# Shaping a minibinder against a bacterial DUF2262 domain-containing protein

The binder covers an exposed face of β-sheet on a bacterial DUF2262 domain-containing protein, together with a short helix and the loops around it. Aromatic and sulfur-containing side chains occupy the middle of this surface, and its rim is largely acidic.

Target sequence: MKATEIKFDDNFEMGVFSEYLNKEIRLCILDDLEASVEKLTDEYKEKIAYFVNNISQWYSAVCNSIISWSKDTYKIDAHLQDIELMCIFVLFEQNADELFGLGFRVEFDVEHGCGIKIKVNDGKYDIIEVGTGDVAFC

Starting minibinder, 67 residues: NENIEVDFMGSPAPKSKKKGTLKRIFFAKKNGKWYFVIVRFAKDGELVSIRASDEKVKERVKERLKR

Predicted starting complex, target first:
């Protein structure tokens, strides 16, 4: 996607088609952020677009973390077919370090889901928290 | 179409960093498309707002919240 295509609607979201996942996902700005009501800079939008365009660079590590979390928490051996990325949350202000939340639907707990917090530092992806779905946006 | 599947996301204990409200997020599938629903509660549990881009999805989530 191009940074210029980033335009959150009145529900603080937009649809994005991921070629890597071959599906539409929701890109959401956290409405608790001041950025949700500000004019977004080109730089801010470029950071978001880069993260979305590079799902292939972080997706496998995230899925492995979910599988480990499912074994530790639910005592099950989950598979890739049991987990589905639903949304990406923008969790950072326009002058702050990049932080994203990832909301997954998981077959072993459809009521709570799975949430991940992931930082971007100098082109590196750092998974800092895995838990129930609220981790993605709180 | 009346076939709306509603999934939840997040713990039953909604969280928010701002405005003293608690947030819960739902996904609903309608006609092969996923919709995103933001629900906010006051700290005493009263529904403050519900936001969605589709009115039938919004109504279905609202009904699910009544238990």

At the outset, the binder's first strand runs past target Arg105, Val110 and Glu111, and the following loop places Met9 beside the target helix bearing Asp134 and Phe137. The second and third strands cover target Cys28, Met86, Cys87 and Phe89 and present basic side chains to Asp31 and Asp32. The fourth strand reaches target Asp10 and Phe12.

Every verdict on binding here comes from a computed assessment of a predicted structure, with nothing measured.

## The first strand, its loop and the central sheet

The first mutant has isoleucine in place of Phe8, and the modelled interaction is essentially unchanged. Isoleucine keeps the contact with target Glu111 and the backbone hydrogen bond to Val110. It adds a backbone bond to His112, while binder Ser11 finds target Asp134, but these bring no clear benefit and the starting design stays.

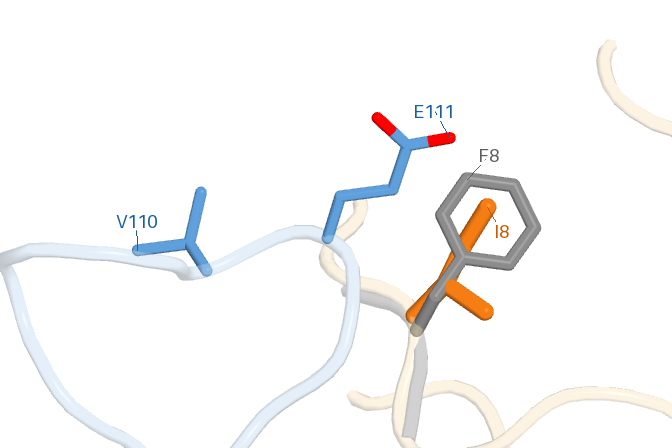
Isoleucine in place of Phe8 beside target Val110 and Glu111, with the old side chain gray, the new one orange and target residues blue. Throughout, dashed lines are the polar contacts of just the one model drawn; the description keeps to bonds found in a majority of the models.

With phenylalanine in place of Met9 and tryptophan in place of Phe36, the modelled interaction stays level. Methionine lies against target Gly103, Gly133 and Phe137, whereas the new ring only grazes Glu111, His112 and Gly113. Tryptophan keeps target Glu13 and Cys28 and exchanges Phe89 for Arg26. Neither substitution is kept.

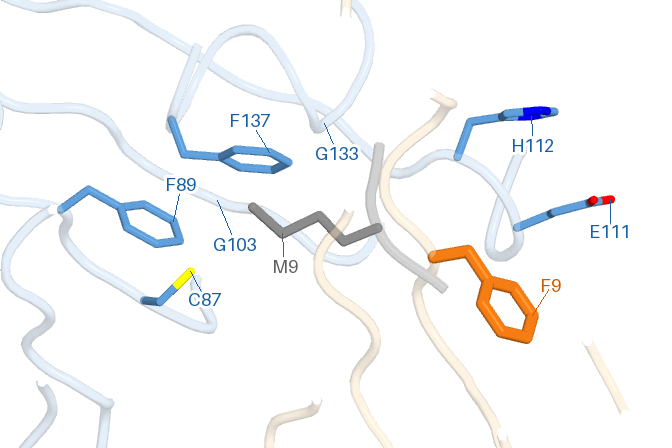
Phenylalanine in place of Met9, with target Gly103, Glu111, His112, Gly133 and Phe137.

Tyrosine in place of Phe36 makes little difference to the modelled interaction. The ring remains on target Phe89 but leaves Glu13 and Cys28 for Met86 and Cys87, apparently an even trade, so phenylalanine stays.

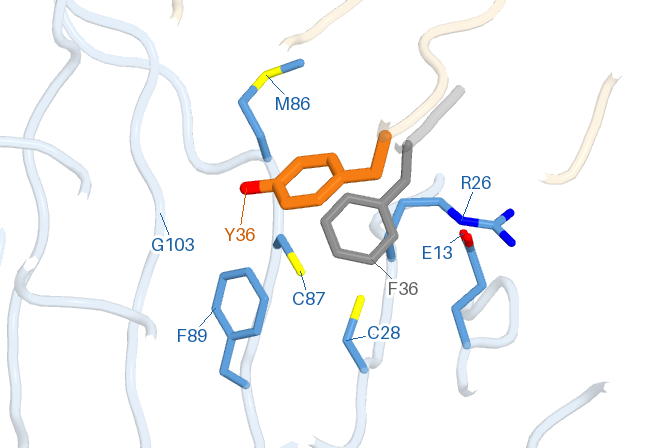
Tyrosine in place of Phe36, with target Glu13, Cys28, Met86, Cys87 and Phe89.

Arginine in place of Ser11 leaves the modelled interaction much as it was. Serine only brushes target Asp134, while arginine forms a salt bridge and a backbone hydrogen bond with it. Elsewhere, binder Arg51 loses its bond to the backbone of target Asp10, which may offset the gain. The substitution is dropped.

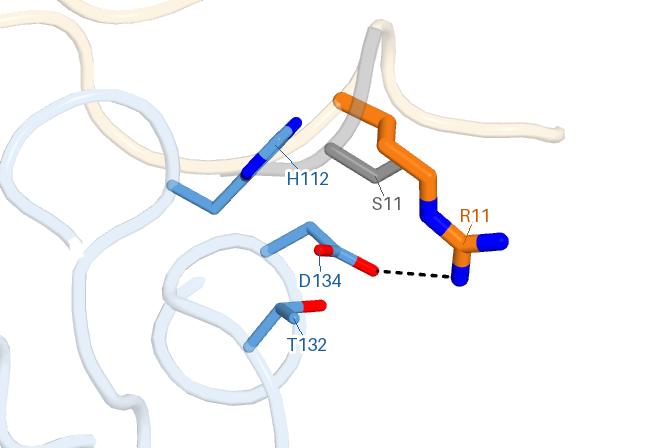
Arginine in place of Ser11, near target His112, Thr132 and Asp134.

With proline in place of Phe8, the modelled interaction gets much stronger. Proline still rests against target Glu111, although the backbone hydrogen bond to Val110 disappears, as might be expected of a residue with no amide hydrogen. Further along, binder Ser11 now hydrogen-bonds to target Asp134, and binder Lys15 leans on the same residue. Proline restricts the backbone, so it plausibly sets the following loop in a shape that suits the target helix. This becomes the best design so far.

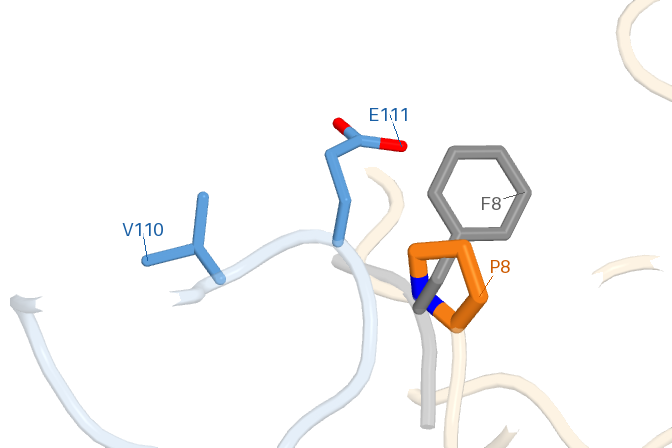
Proline in place of Phe8, beside target Val110 and Glu111.

## The second strand and the acidic rim

The next mutant combines histidine in place of Gly10 with tyrosine in place of Lys23, and the modelled interaction is far weaker. In the best design so far, Gly10 makes a backbone hydrogen bond with target His112, and Lys23 forms salt bridges with Asp31 and Asp32. The mutant cannot be placed reliably on the target, so its contacts are unknown. Crowding at the glycine or loss of the charge could be responsible, and both substitutions are discarded.

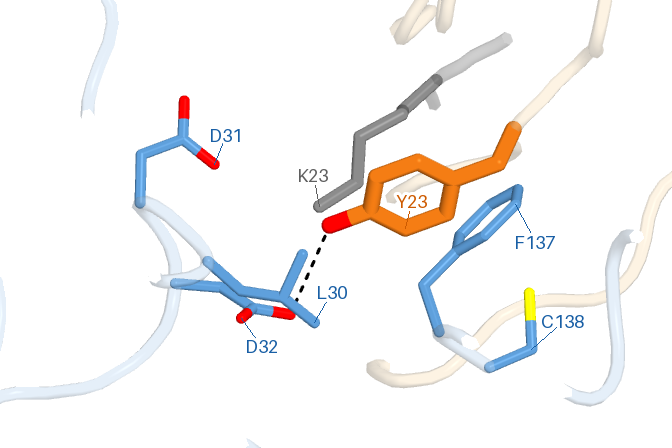
Tyrosine in place of Lys23, with target Leu30, Asp31, Asp32 and Phe137.

Histidine in place of Lys19, together with methionine in place of Phe27, weakens the modelled interaction. Lysine lies against target Asp32, whereas histidine scarcely reaches Asp31. Methionine holds target Met86 but gives up Cys87, which the broad ring also covered. The binder loop loses contacts with target Asp134 and Cys138 as well. The cost cannot be assigned to either substitution alone, and neither goes forward.

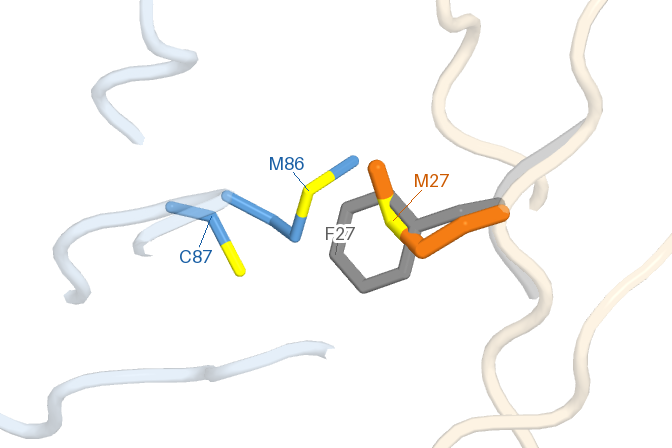
Methionine in place of Phe27, with target Met86 and Cys87.

Given valine in place of Ile25 and proline in place of Phe36, the modelled interaction holds steady. Both positions let go of target Phe89. Valine retains Phe137, while proline keeps Glu13 and swaps Cys28 for Arg26. New hydrogen bonds from binder Lys18 and Lys23 to the target backbone may compensate. The pair is not adopted.

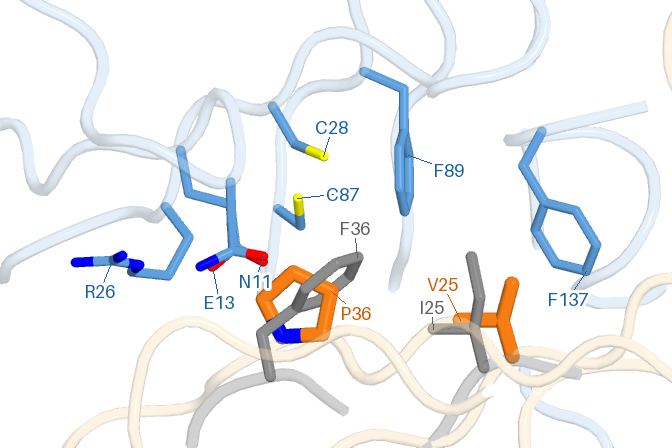
Proline in place of Phe36 and valine in place of Ile25, with target Glu13, Arg26, Cys28, Phe89 and Phe137.

Isoleucine in place of Lys23 makes the modelled interaction weaker. The salt bridges to target Asp31 and Asp32 vanish, and isoleucine only skims Leu30 and Phe137. The binder seems to surrender charge pairing for very little nonpolar contact, and lysine stays.

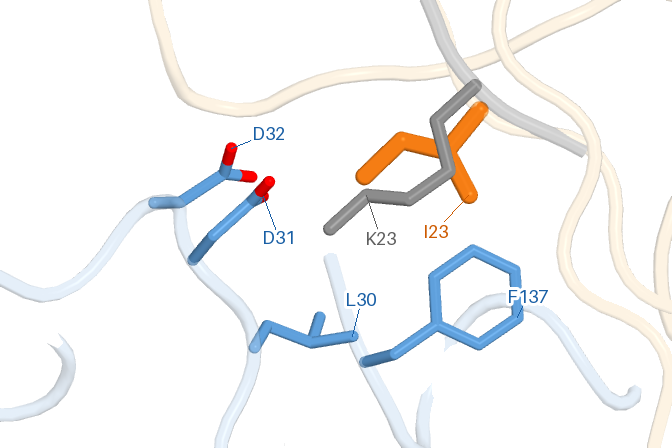
Isoleucine in place of Lys23, among target Leu30, Asp31, Asp32 and Phe137.

## The hollow between sheet and helix

With phenylalanine in place of Met9 and leucine in place of Phe36, the modelled interaction gets stronger. The ring keeps methionine's partners, target Gly103, Gly133 and Phe137, and extends to Gly113, Cys114 and Ala136. Such small residues leave a hollow where a flat ring can lie close to the backbone. Leucine holds target Glu13 and Cys28 but loses Phe89.

Phe9 missed this hollow when it came with Phe8 and Trp36, so its seating appears to depend on the rest of the binder, perhaps on Pro8. The separate contributions of Phe9 and Leu36 are unknown, and both join Pro8 in the best design so far.

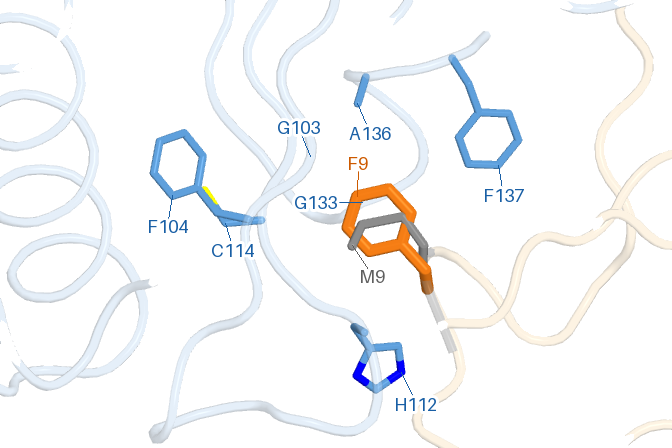
Phenylalanine in place of Met9, with target Gly103, Cys114, Gly133, Ala136 and Phe137.

Phenylalanine in place of Ile25 gives a weaker modelled interaction. Either side chain touches target Phe89 and Phe137, and the modest changes nearby, including binder Leu36 leaving target Glu13, do not clearly explain the result. The ring may simply be too bulky here. Isoleucine is retained.

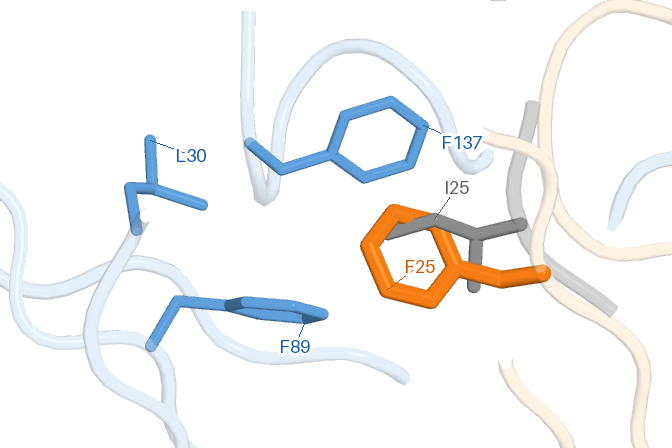
Phenylalanine in place of Ile25, beside target Leu30, Phe89 and Phe137.

## The third and fourth strands

When tyrosine in place of Trp34 comes with leucine in place of Arg40, the modelled interaction weakens sharply. Tryptophan spans target Met86 and Arg105; tyrosine keeps Met86 and hydrogen-bonds to Glu84, but leaves the arginine. Leucine has no lasting target contact to replace the salt bridges from Arg40 to Asp31 and Asp32. Binder Glu5 also loses its salt bridge to target Arg105. Either substitution could account for the decline, and both are rejected.

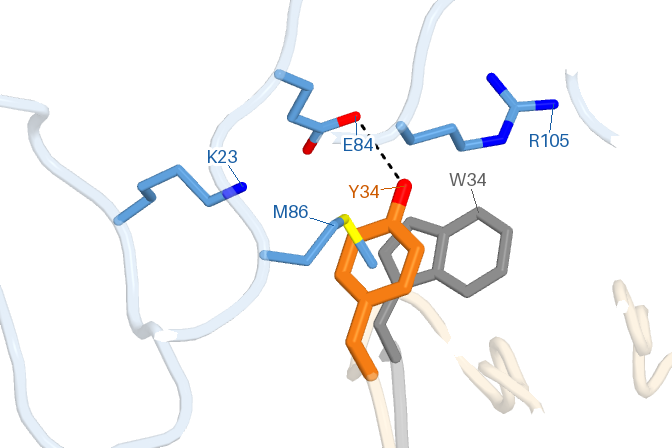
Tyrosine in place of Trp34, with target Glu84, Met86 and Arg105.

Proline in place of Leu36 leaves the modelled interaction much weaker. Contact shifts from target Glu13 and Cys28 to Arg26 and Cys87, and losses spread to binder Glu5, Phe9 and Ser11. Proline fits poorly in most strands and may disturb how the whole binder sits. Since it was tolerated alongside Val25 and Met9, that penalty seems to depend on the surrounding sequence. Leucine stays.

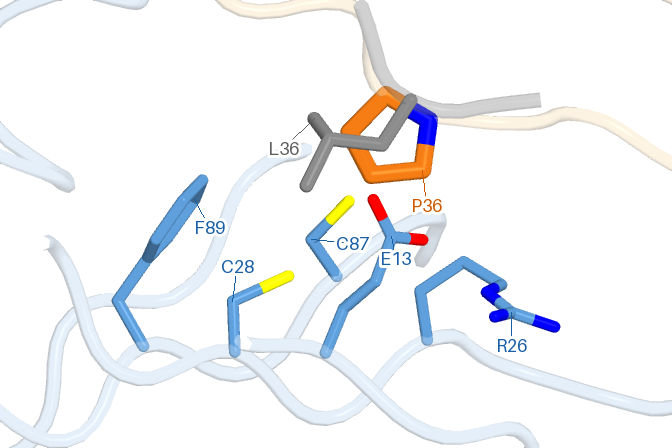
Proline in place of Leu36, with target Glu13, Arg26, Cys28 and Cys87.

With isoleucine in place of Ala52, the modelled interaction becomes far weaker. Alanine sits just within reach of target Asn11, and a branched side chain may not fit there. That remains a guess, because the mutant has no dependable predicted position on the target. Alanine is kept.

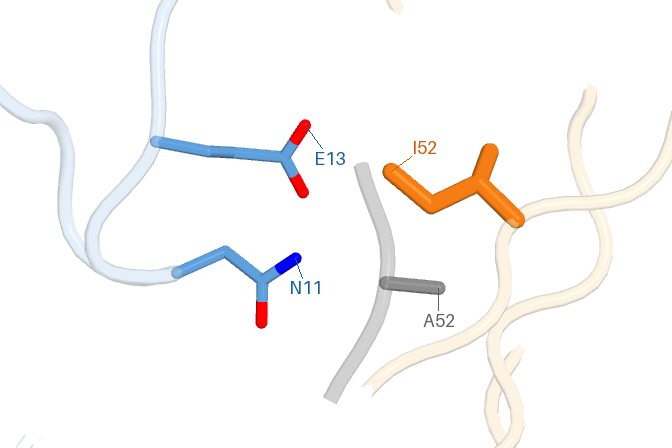
Isoleucine in place of Ala52, overlaid on the earlier design's pose, near target Asn11 and Glu13.

## Around target Leu30 and the neighboring sheet

Isoleucine in place of Lys23 returns, now alongside Phe9 and Leu36, and the modelled interaction gets stronger. In this background lysine touches target Phe137 and pairs with Asp32 but not Asp31, so there may be less to lose. Isoleucine now settles against both Leu30 and Phe137, while binder Arg51 takes up a salt bridge with target Asp31. The likely difference from the earlier attempt is that the nonpolar contact forms fully and the acidic rim gains another partner. Ile23 enters the best design so far.

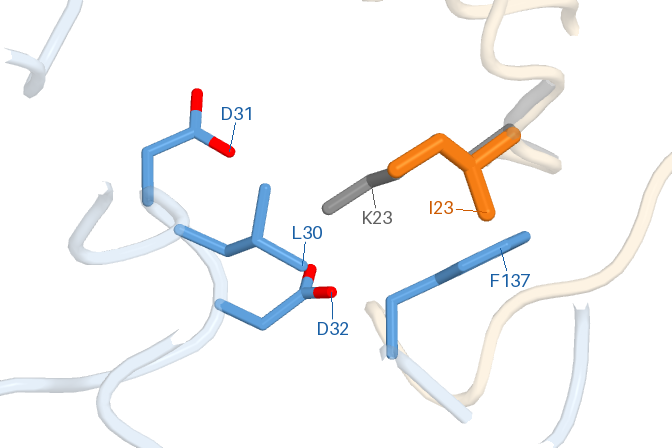
Isoleucine in place of Lys23, with target Leu30, Asp31, Asp32 and Phe137.

Glutamate in place of Asp7 and arginine in place of Lys17 produce no appreciable change in the modelled interaction. Glutamate preserves the salt bridge to target Arg105 and also lies along that residue and Val110. Where lysine had no consistent partner, arginine hydrogen-bonds to the backbone of target Leu91 and touches Phe137 and Cys138. Ordering long, flexible side chains may cost as much as these contacts return, and the pair is left behind.

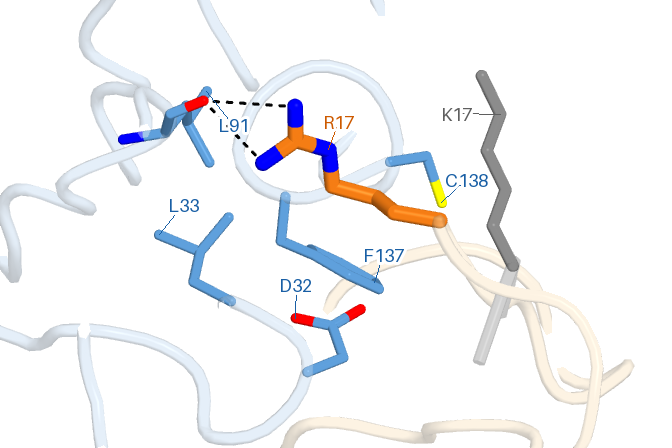
Arginine in place of Lys17, near target Leu91, Phe137 and Cys138.

Tyrosine in place of Leu36 weakens the modelled interaction greatly. It keeps leucine's partners, target Arg26, Cys28 and Phe89, and adds Glu13. However, binder Ile23 comes off target Leu30, and binder Arg51 loses Asp31. Tyrosine was harmless in the starting design, which suggests that its bulk upsets an arrangement particular to this later one. Leucine remains.

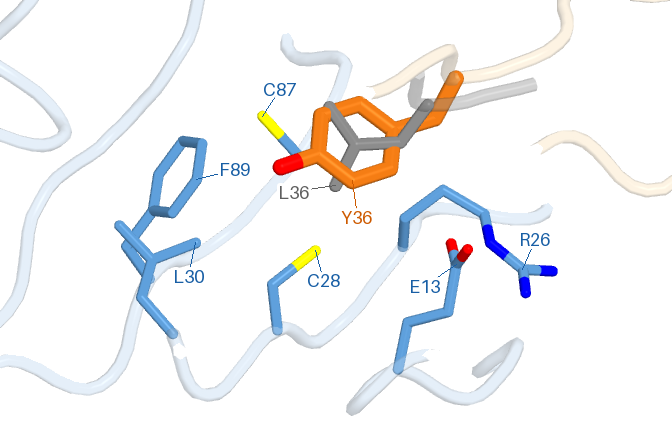
Tyrosine in place of Leu36, with target Glu13, Arg26, Cys28, Leu30 and Phe89.

## The whole interface

The best design overall has proline in place of Phe8, phenylalanine in place of Met9, isoleucine in place of Lys23 and leucine in place of Phe36. Its modelled interaction is much stronger than that of the starting design, and its interface is predicted with confidence.

Final sequence: NENIEVDPFGSPAPKSKKKGTLIRIFFAKKNGKWYLVIVRFAKDGELVSIRASDEKVKERVKERLKR

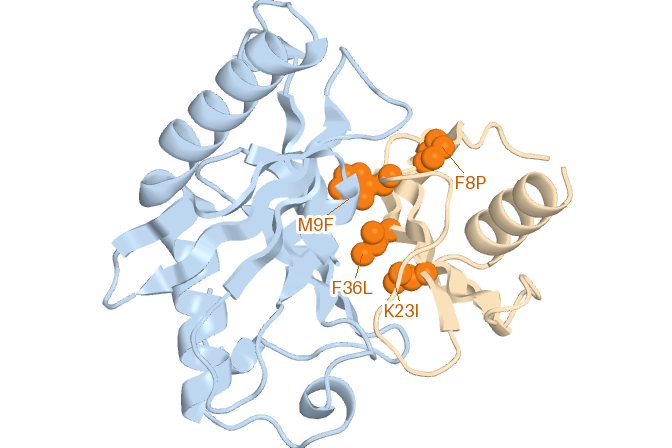
The final complex, with the target pale blue, the binder pale orange and side chains that differ from the start as orange spheres.

The predictions favor a loop fitted closely to the target helix. Proline at binder position 8 gives the clearest single gain, and in its company phenylalanine at 9 can fill the hollow around target Gly103 and Gly133. Binder Gly10 and Ser11 add hydrogen bonds to target His112 and Asp134.

Across the middle, they favor medium-sized aliphatic side chains at binder positions 23, 25 and 36, covering target Leu30, Phe137, Phe89 and Cys28, although isoleucine at 23 helps only with Phe9 and Leu36 present. The binder's aromatic Phe27 and Trp34 cover target Met86. At the rim, binder Asp7 pairs with target Arg105, and binder Arg40 and Arg51 meet the acidic loop containing Asp31 and Asp32.

The predictions argue against extra bulk at binder positions 25 and 52, against proline or tyrosine at 36 once the rest is fitted, and against removing a positive charge from the acidic rim without a good contact in return. Extra peripheral contacts alone bring little predicted benefit, and a substitution is worth judging again whenever the sequence around it changes.